# Mutating a minibinder against a Streptomyces peptidase M41 domain-containing protein

The target was a peptidase M41 domain-containing protein from Streptomyces, or possibly one domain of it.

Target sequence: MSSDISVIEEPSGIAVHEAAHAVIHAVGGGNFRYVTLRPRLAGRSGHVYGVVNAGPAAILAGPLAKAIWEGAEGFLTHMIEQGGCDDIELFFEVVALGEEGEWIERSGELVIKHWDEILMVARMLERRRTLTALQVRAILTELSKETA

Starting binder sequence: MRRDPEEVWEEIAREAERELEAFGISTSGINAVGDVLLAYLVFRRLRARGLLEEFREEDGRERLLEWLRRRRR

Backbone model:
Amino acid sequence: MSSDISVIEEPSGIAVHEAAHAVIHAVGGGNFRYVTLRPRLAGRSGHVYGVVNAGPAAILAGPLAKAIWEGAEGFLTHMIEQGGCDDIELFFEVVALGEEGEWIERSGELVIKHWDEILMVARMLERRRTLTALQVRAILTELSKETA
Amino acid sequence: MRRDPEEVWEEIAREAERELEAFGISTSGINAVGDVLLAYLVFRRLRARGLLEEFREEDGRERLLEWLRRRRR
Repeated sequence: MSSDISVIEEPSGIAVHEAAHAVIHAVGGGNFRYVTLRPRLAGRSGHVYGVVNAGPAAILAGPLAKAIWEGAEGFLTHMIEQGGCDDIELFFEVVALGEEGEWIERSGELVIKHWDEILMVARMLERRRTLTALQVRAILTELSKETA
Repeated sequence: MRRDPEEVWEEIAREAERELEAFGISTSGINAVGDVLLAYLVFRRLRARGLLEEFREEDGRERLLEWLRRRRR
């Protein structure tokens, strides 16, 4: 009996987090070398390597996507256990005073607009553990053809 | 002068809501982005006041869950 072929895989929150960084950076025209679920240093679960000129929306996109995927209650609990959220702290450090709301709304709009891309990249990350920027952009290109 | 813990909690929550509203982000209704940012702003204010240790364990998590439920009704 092979009923497992109908099961939809759900990516981990870590995969969604890193996928959102990569996708939102890429749709803004940004470059990076790869995104991976493999930890680079102790205490980190994954990362996007080789990022050039990350904007505030891409910085915030990771934690926003993960929290949407896992729920705000889990996110708050996780922040307390981990002592914070480095990406959100970085977001507030780099955004100009008075522009916080604009960038928060833009990041949220981009995450929602590109939610299918984020989930597809996250699922591919679970399978392959690492995706190059070229592989990410290929996924984005294929999905844009399907929505035409 | 020691403050009532519940009054400190409500003060922090109101400050975080005002900050989010000053950013132009709605605090009414169901809004996942707003909820995430509100949770972060509450966390930041707890850290700034040295109150994080009170939330290091299950009791802290239960208080935060109760606070979120009251916010939603």

All structures and binding outcomes here were predicted from modeled complexes, not measured.

## Helix 2 and its neighbors

With Arg47→Lys, in helix 2, the binder was predicted to hold the target about as firmly as before. The lysine hydrogen-bonded to the backbone of target Gly83, but the starting design had no dependable placement to compare this with. The start remained the incumbent, the design on which the next variant was built.

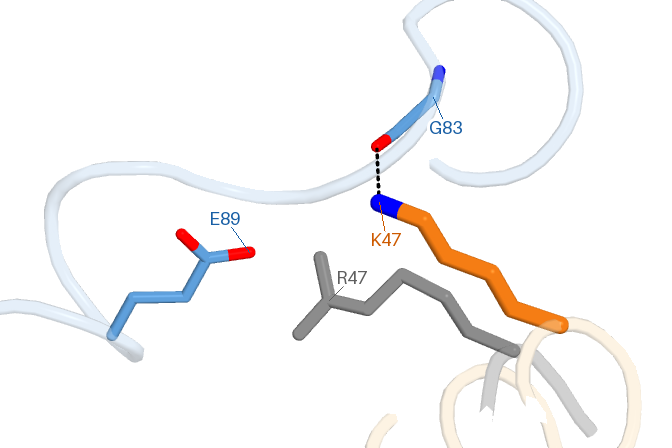
Binder Arg47→Lys beside target Gly83 and Glu89, with the old side chain gray, the new one orange and target residues blue. Dashes in these pictures mark polar contacts in a single prediction; the text goes by what most predictions agree on, which may be fewer bonds.

In the model, Tyr40→Asp/Leu41→Tyr/Phe43→Leu/Arg56→Ala appeared to leave the binder no better or worse at binding. These mutations rearranged the aromatic groups of helix 2 and removed a charge from helix 3. Neither design settled convincingly on the target, so the tie said little about the individual positions.

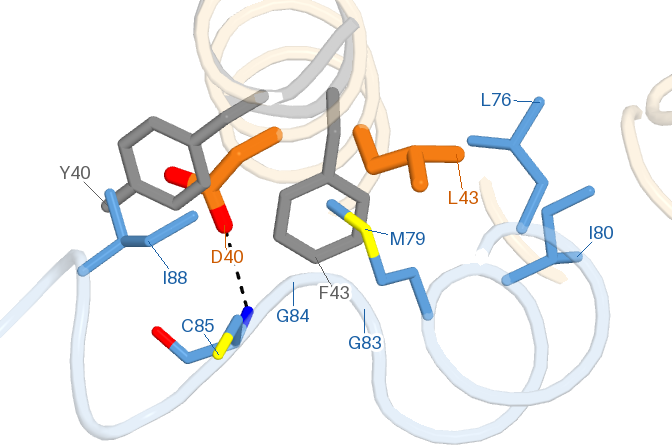
Binder Tyr40→Asp/Phe43→Leu with target Leu76, Met79, Ile80 and Ile88.

Against the target, the Phe23→Met/Phe43→Ile/Arg44→Leu/Leu68→Lys form was predicted to perform worse than the incumbent. It removed rings from helices 1 and 2, took a positive charge off helix 2 and added one to helix 4. Placement was again uncertain, leaving no contacts to explain the decline.

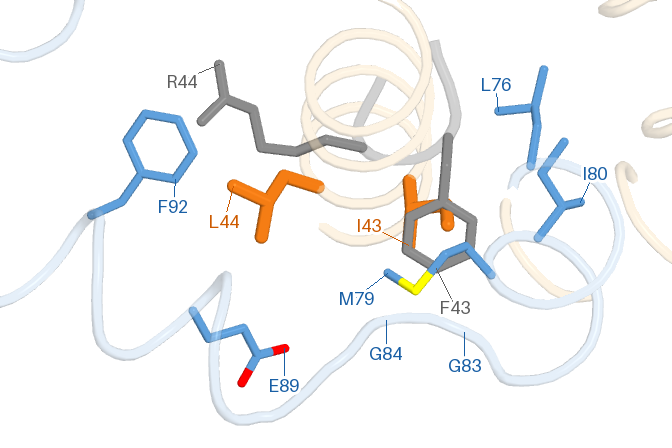
Binder Phe43→Ile/Arg44→Leu with target Met79, Ile80, Glu89 and Phe92.

Next came Ala39→Ser, which improved predicted binding. The binder now took up a well-defined position, with Ser39 of helix 2 against target Leu76. Serine adds only a hydroxyl, and no hydrogen bond from it to the target was evident, so why it helped was unclear. This variant became the incumbent.

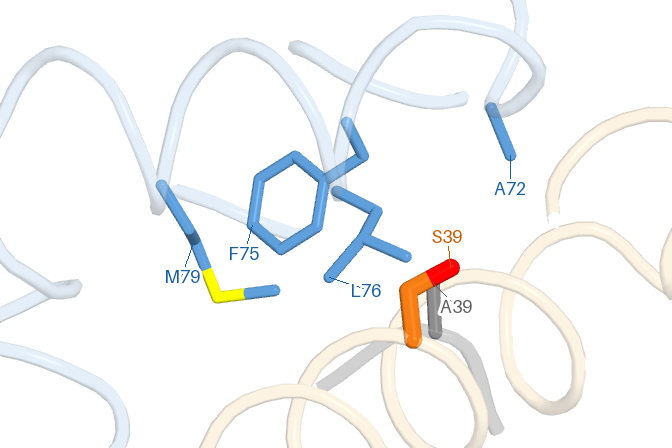
Binder Ala39→Ser among target Ala72, Phe75, Leu76 and Met79.

With Leu37→Gln, also in helix 2, the modeled binder held the target about as firmly. Leucine had rested on target Ile104, whereas glutamine reached target Phe92 as well, and the binder shifted. Binder Val33 picked up target Ile104 and Glu105, and binder Asp35 hydrogen-bonded to the backbone of target Phe75. Meanwhile binder Phe23 left target Phe92 and Glu100, and binder Ile25 left target Ile104. Gains and losses may have canceled, and the leucine was kept.

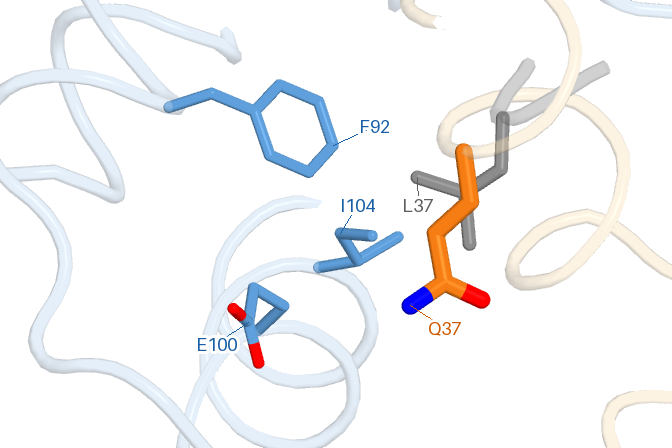
Binder Leu37→Gln with target Phe92, Glu100 and Ile104, the old binder superimposed on the new pose.

In the model, Leu52→Phe, in helix 3, left binding essentially unchanged. Leucine had only grazed target Ile80, and the larger ring found no lasting partner, suggesting a peripheral position. Binder Leu65 gained contact with target Leu76 while binder Arg61 lost its packing against target Thr77. The mutation was not retained.

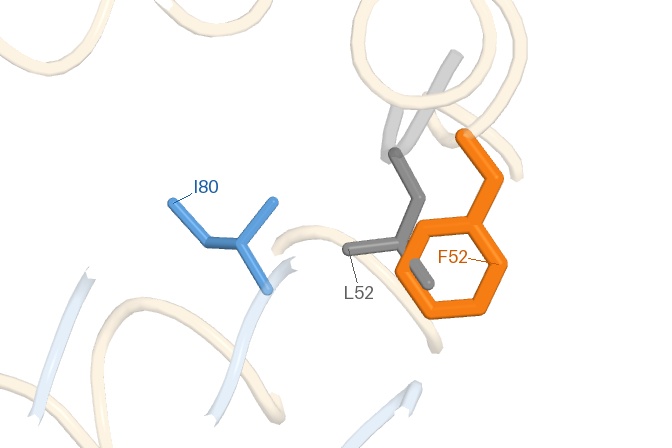
Binder Leu52→Phe near target Ile80.

The Asp35→Glu form performed far better than the incumbent in the predictions. The contacts did not explain this: both side chains lay against target Ala72, and binder Ile25 even lost touch with target Glu105. Glutamate suits a helix better than aspartate while carrying the same charge, so it may have steadied the early part of helix 2. Glu35 joined Ser39 in the new incumbent.

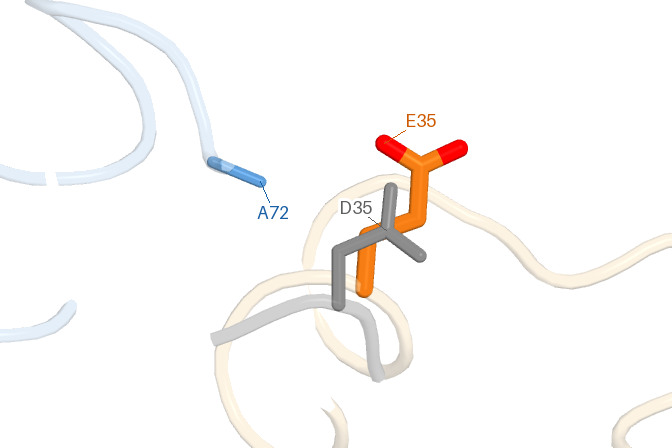
Binder Asp35→Glu beside target Ala72.

## Helix 4 and the target's Glu73 to Glu81 stretch

The next mutation, Arg61→Asn, worsened predicted binding. From helix 4, the arginine had lain across target Thr77 and Ile80 and formed a salt bridge with target Glu81. The shorter, neutral asparagine only brushed target Gly74, Leu76 and Thr77. New contacts arose elsewhere with target Ala67, Ile68 and Ile80, but binder Val36 and Leu37 lost some packing and binder Arg69 lost its salt bridge to target Glu73. Both reach and charge probably mattered, and Arg61 stayed.

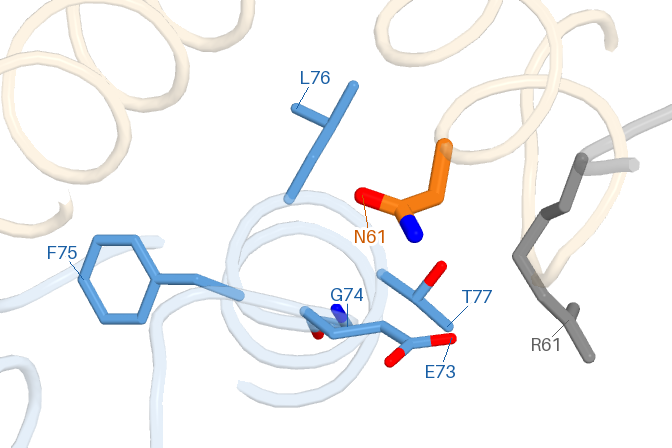
Binder Arg61→Asn with target Gly74, Leu76 and Thr77, the old binder superimposed on the new pose.

With Arg69→Glu, farther along helix 4, the binder was predicted to hold the target less firmly. The arginine had packed against target Glu73 and paired with its charge, whereas glutamate made no stable contact. The bridge from binder Arg61 to target Glu81 also disappeared. An acid presumably made a poor neighbor for this acidic stretch of the target.

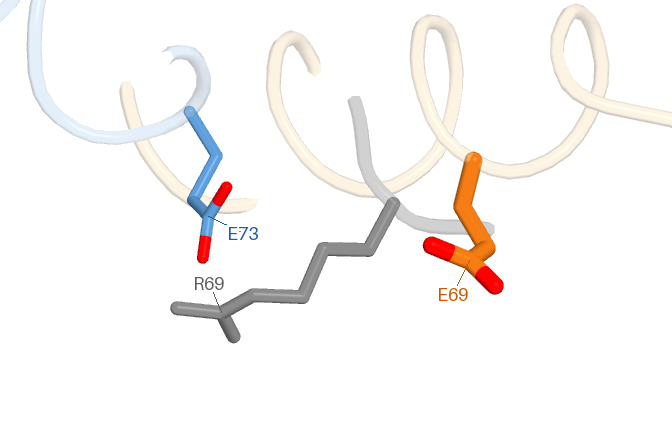
Binder Arg69→Glu near target Glu73.

## The face of helix 2 and its flanks

In the model, Tyr40→Arg left the binder far worse at binding. From the middle of helix 2, the tyrosine had nestled against target Met79, Ile88, Glu89 and Phe92. With arginine there, the binder could no longer be reliably placed. Although target Glu89 offered an opposite charge, this patch is mostly hydrophobic and probably preferred a broad ring to a flexible cation.

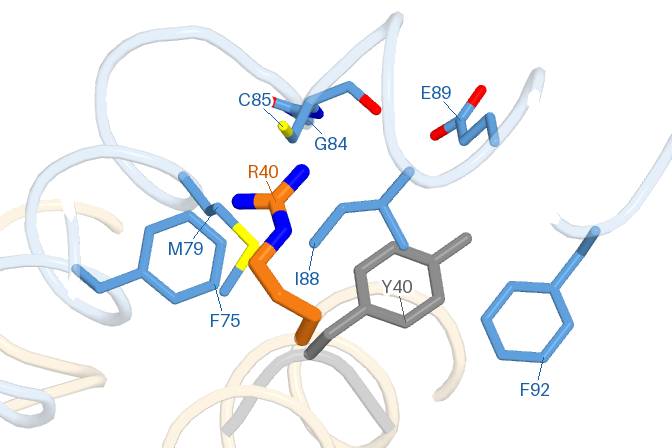
Binder Tyr40→Arg with target Met79, Ile88, Glu89 and Phe92, the variant superimposed on the earlier design's pose.

Against the target, the Gly24→Asn form was computed to perform worse than the incumbent. Either residue, in the loop after helix 1, merely skimmed target Glu105, while binder Phe23 and Ile30 gained contacts with target Gly101 and Ile112, respectively. Nothing there explained a loss, though the loop may have benefited from glycine's backbone freedom.

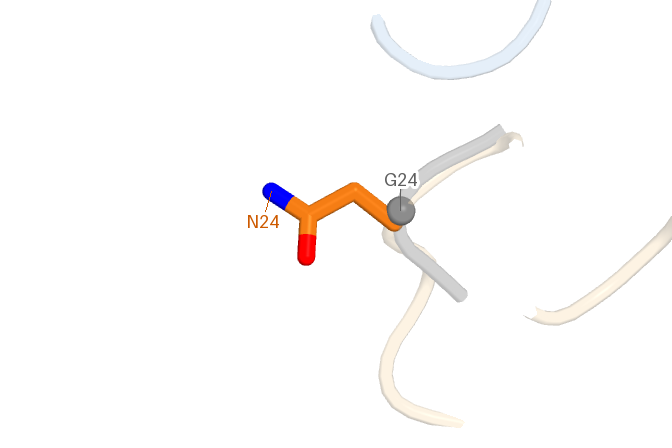
Binder Gly24→Asn, with no target residue near enough to be drawn.

Then came Tyr40→Gln, which greatly worsened predicted binding. The ring's packing against target Met79, Ile88, Glu89 and Phe92 again gave way to an ill-defined complex. Since glutamine is neutral, charge alone could not account for both results at this position. The likelier common cause was loss of the aromatic surface.

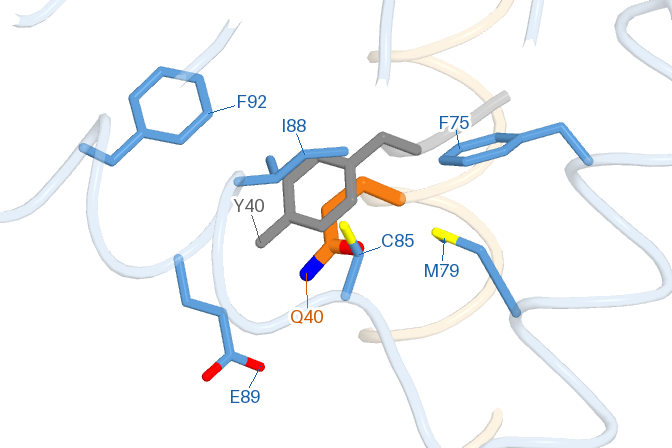
Binder Tyr40→Gln among target Phe75, Met79, Ile88, Glu89 and Phe92.

With Glu35→Pro, the modeled binder held the target far less firmly. Its contact with target Ala72 dwindled and the bridge from binder Arg61 to target Glu81 was lost, despite new packing by binder Ile25 on target Gly101 and binder Ala32 on target Ile68. Proline cannot donate a helical backbone hydrogen bond, which fitted the idea that this position mattered through the shape of helix 2.

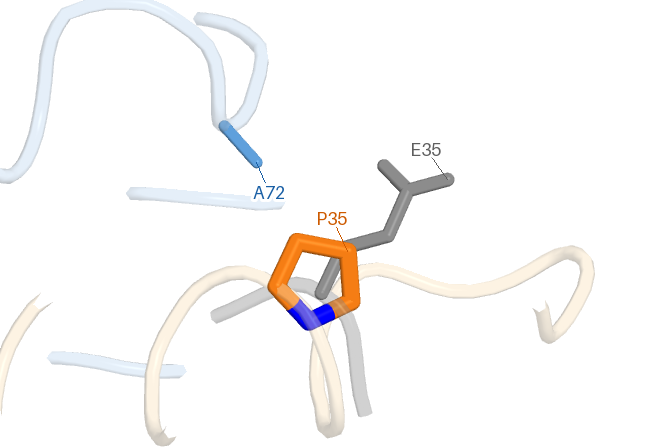
Binder Glu35→Pro beside target Ala72.

In the model, Asp59→Glu appeared to make binding neither better nor worse. This helix 4 position had no persistent contact with the target in either form. The same exchange that had helped so much at binder position 35 thus seemed to depend on its setting, and Asp59 stayed.

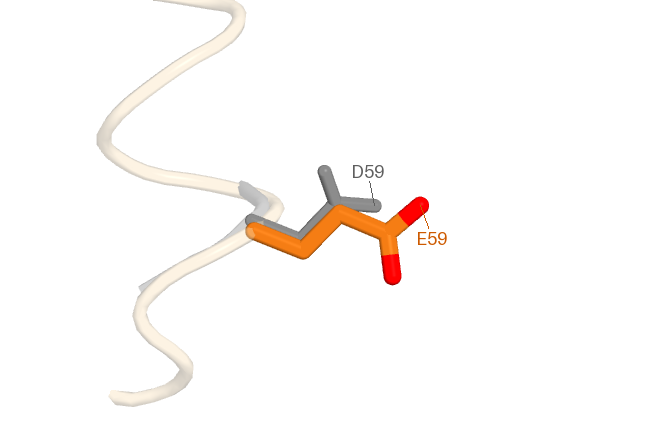
Binder Asp59→Glu, with no target residue within drawing range.

The Val36→Thr form was predicted to perform worse than the incumbent. Both side chains reached from helix 2 to target Leu64, Ala67 and Phe75. Threonine has nearly valine's shape but swaps a methyl for a hydroxyl, which was probably costly to bury in such a nonpolar patch. Binder Arg61 also lost its bridge to target Glu81.

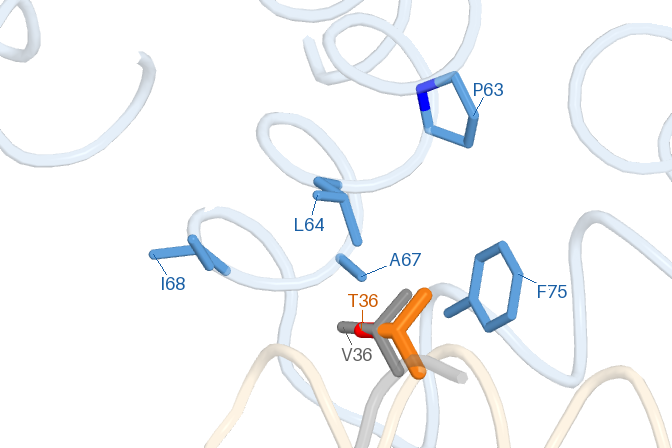
Binder Val36→Thr among target Pro63, Leu64, Ala67, Ile68 and Phe75.

The combination Glu35→Ile/Val36→Ala/Leu37→Gln/Phe43→His greatly weakened predicted binding. No credible arrangement remained. In the incumbent, binder Phe43 had covered target Met79, Ile80, Gly83 and Gly84, and binder Leu37 had met target Phe92 and Ile104. Making these side chains more polar while shrinking Val36 plausibly eroded the hydrophobic face of helix 2. Glu35 was lost too, however, and no single mutation could be blamed.

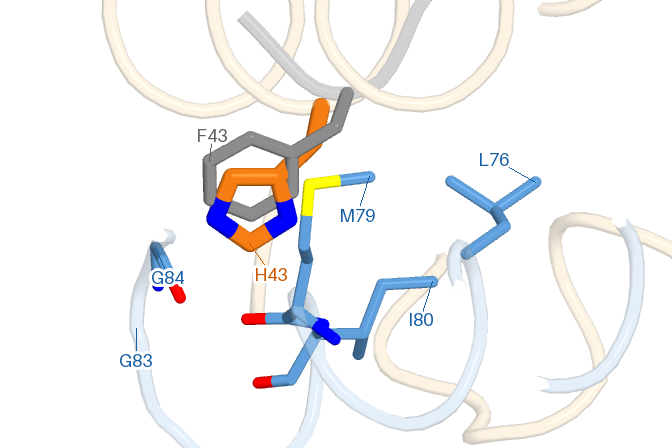
Binder Phe43→His with target Met79, Ile80, Gly83 and Gly84, the variant superimposed on the earlier design's pose.

With Arg61→Glu, the binder was expected to hold the target less firmly. The glutamate still touched target Glu81, but like charges now met where the salt bridge had been, and the packing against target Thr77 and Ile80 was gone. Together with the asparagine variant, this suggested a preference for a long, positive side chain at this point on helix 4.

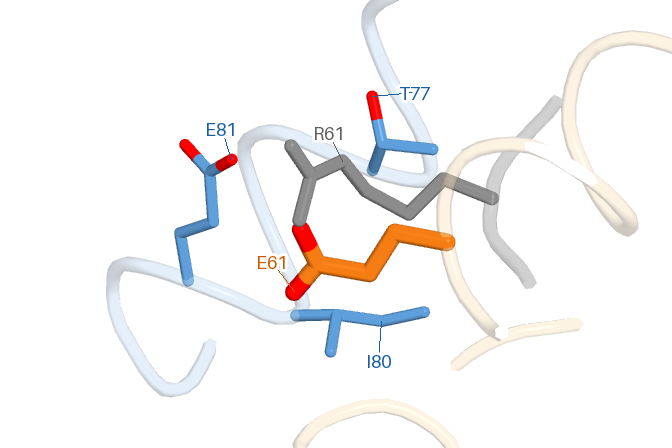
Binder Arg61→Glu with target Thr77, Ile80 and Glu81.

## The loop and the entry to helix 2

In the model, Gly29→Leu/Ile30→Pro/Val36→Met/Trp67→Phe left the binder better at binding. Loop positions 29 and 30 had lacked steady partners, but Leu29 now lay against target Glu105 and Gly108, and Pro30 against target Ile68 and Ile112. Binder Met36 kept valine's contacts with target Leu64, Ala67 and Phe75 and extended to target Pro63 and Ile88. Position 67, in helix 4, stayed disengaged.

Nearby, binder Ser26 gained a backbone hydrogen bond to target Glu105, and binder Ala32 and Val33 settled on target Ala67 and Ile68, respectively, though binder Leu37 left target Phe92. Broader nonpolar coverage probably contributed, but the credit could not be divided among the mutations. All four passed into the new incumbent.

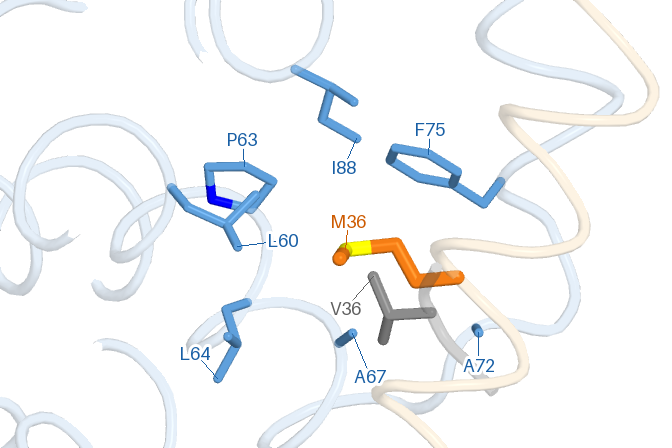
Binder Val36→Met among target Pro63, Leu64, Ala67, Phe75 and Ile88.

Against the target, the Ser28→Ala form was predicted to perform on a par with the incumbent. This loop serine had made only glancing contact with target Glu105, and alanine made none that lasted. The hydroxyl apparently contributed little, and the incumbent stood.

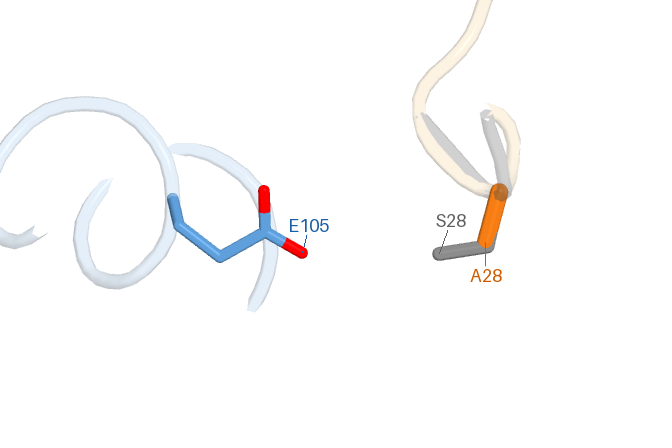
Binder Ser28→Ala near target Glu105.

## The interface as a whole

The best design carried Gly29→Leu/Ile30→Pro/Asp35→Glu/Val36→Met/Ala39→Ser/Trp67→Phe. It was predicted to bind far better than the start, through a confidently modeled interface.

Final binder sequence: MRRDPEEVWEEIAREAERELEAFGISTSLPNAVGEMLLSYLVFRRLRARGLLEEFREEDGRERLLEFLRRRRR

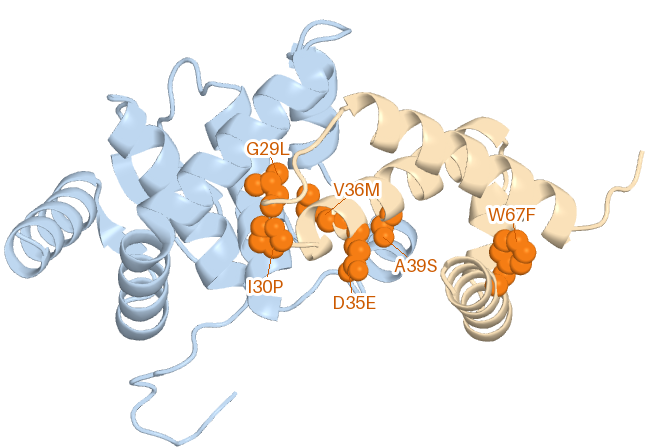
The final complex, with the target pale blue, the binder pale orange and side chains that differ from the start as orange spheres.

The predictions favored a largely hydrophobic face on binder helix 2. The clearest requirement was Tyr40, with its ring against target Met79, Ile88, Glu89 and Phe92. Binder position 36 favored a nonpolar side chain against target Leu64, Ala67 and Phe75, with methionine in the best design. Binder Phe43 covered target Met79 and Ile80, although it was never mutated alone. Serine at binder position 39 and glutamate at 35 each helped, for reasons the contacts left open.

On one flank, the models favored long, positive side chains, with binder Arg61 paired to target Glu81. Binder Arg69 was also preferred to glutamate, although its bridge to target Glu73 was not evident in the final complex, where binder Arg47 paired with target Glu89. On the other flank, binder Phe23, Ile25 and Leu37 gathered around target Ile104, and the loop bearing Leu29 and Pro30 extended the interface to target Gly108 and Ile112.

The substitutions tried singly at binder positions 28, 37, 52 and 59 made little difference. The predictions argued against flexible polar replacements for binder Tyr40, a hydroxyl at position 36, proline at 35, asparagine at 24, a short neutral side chain at 61, and acids at 61 or 69 facing the target's glutamates.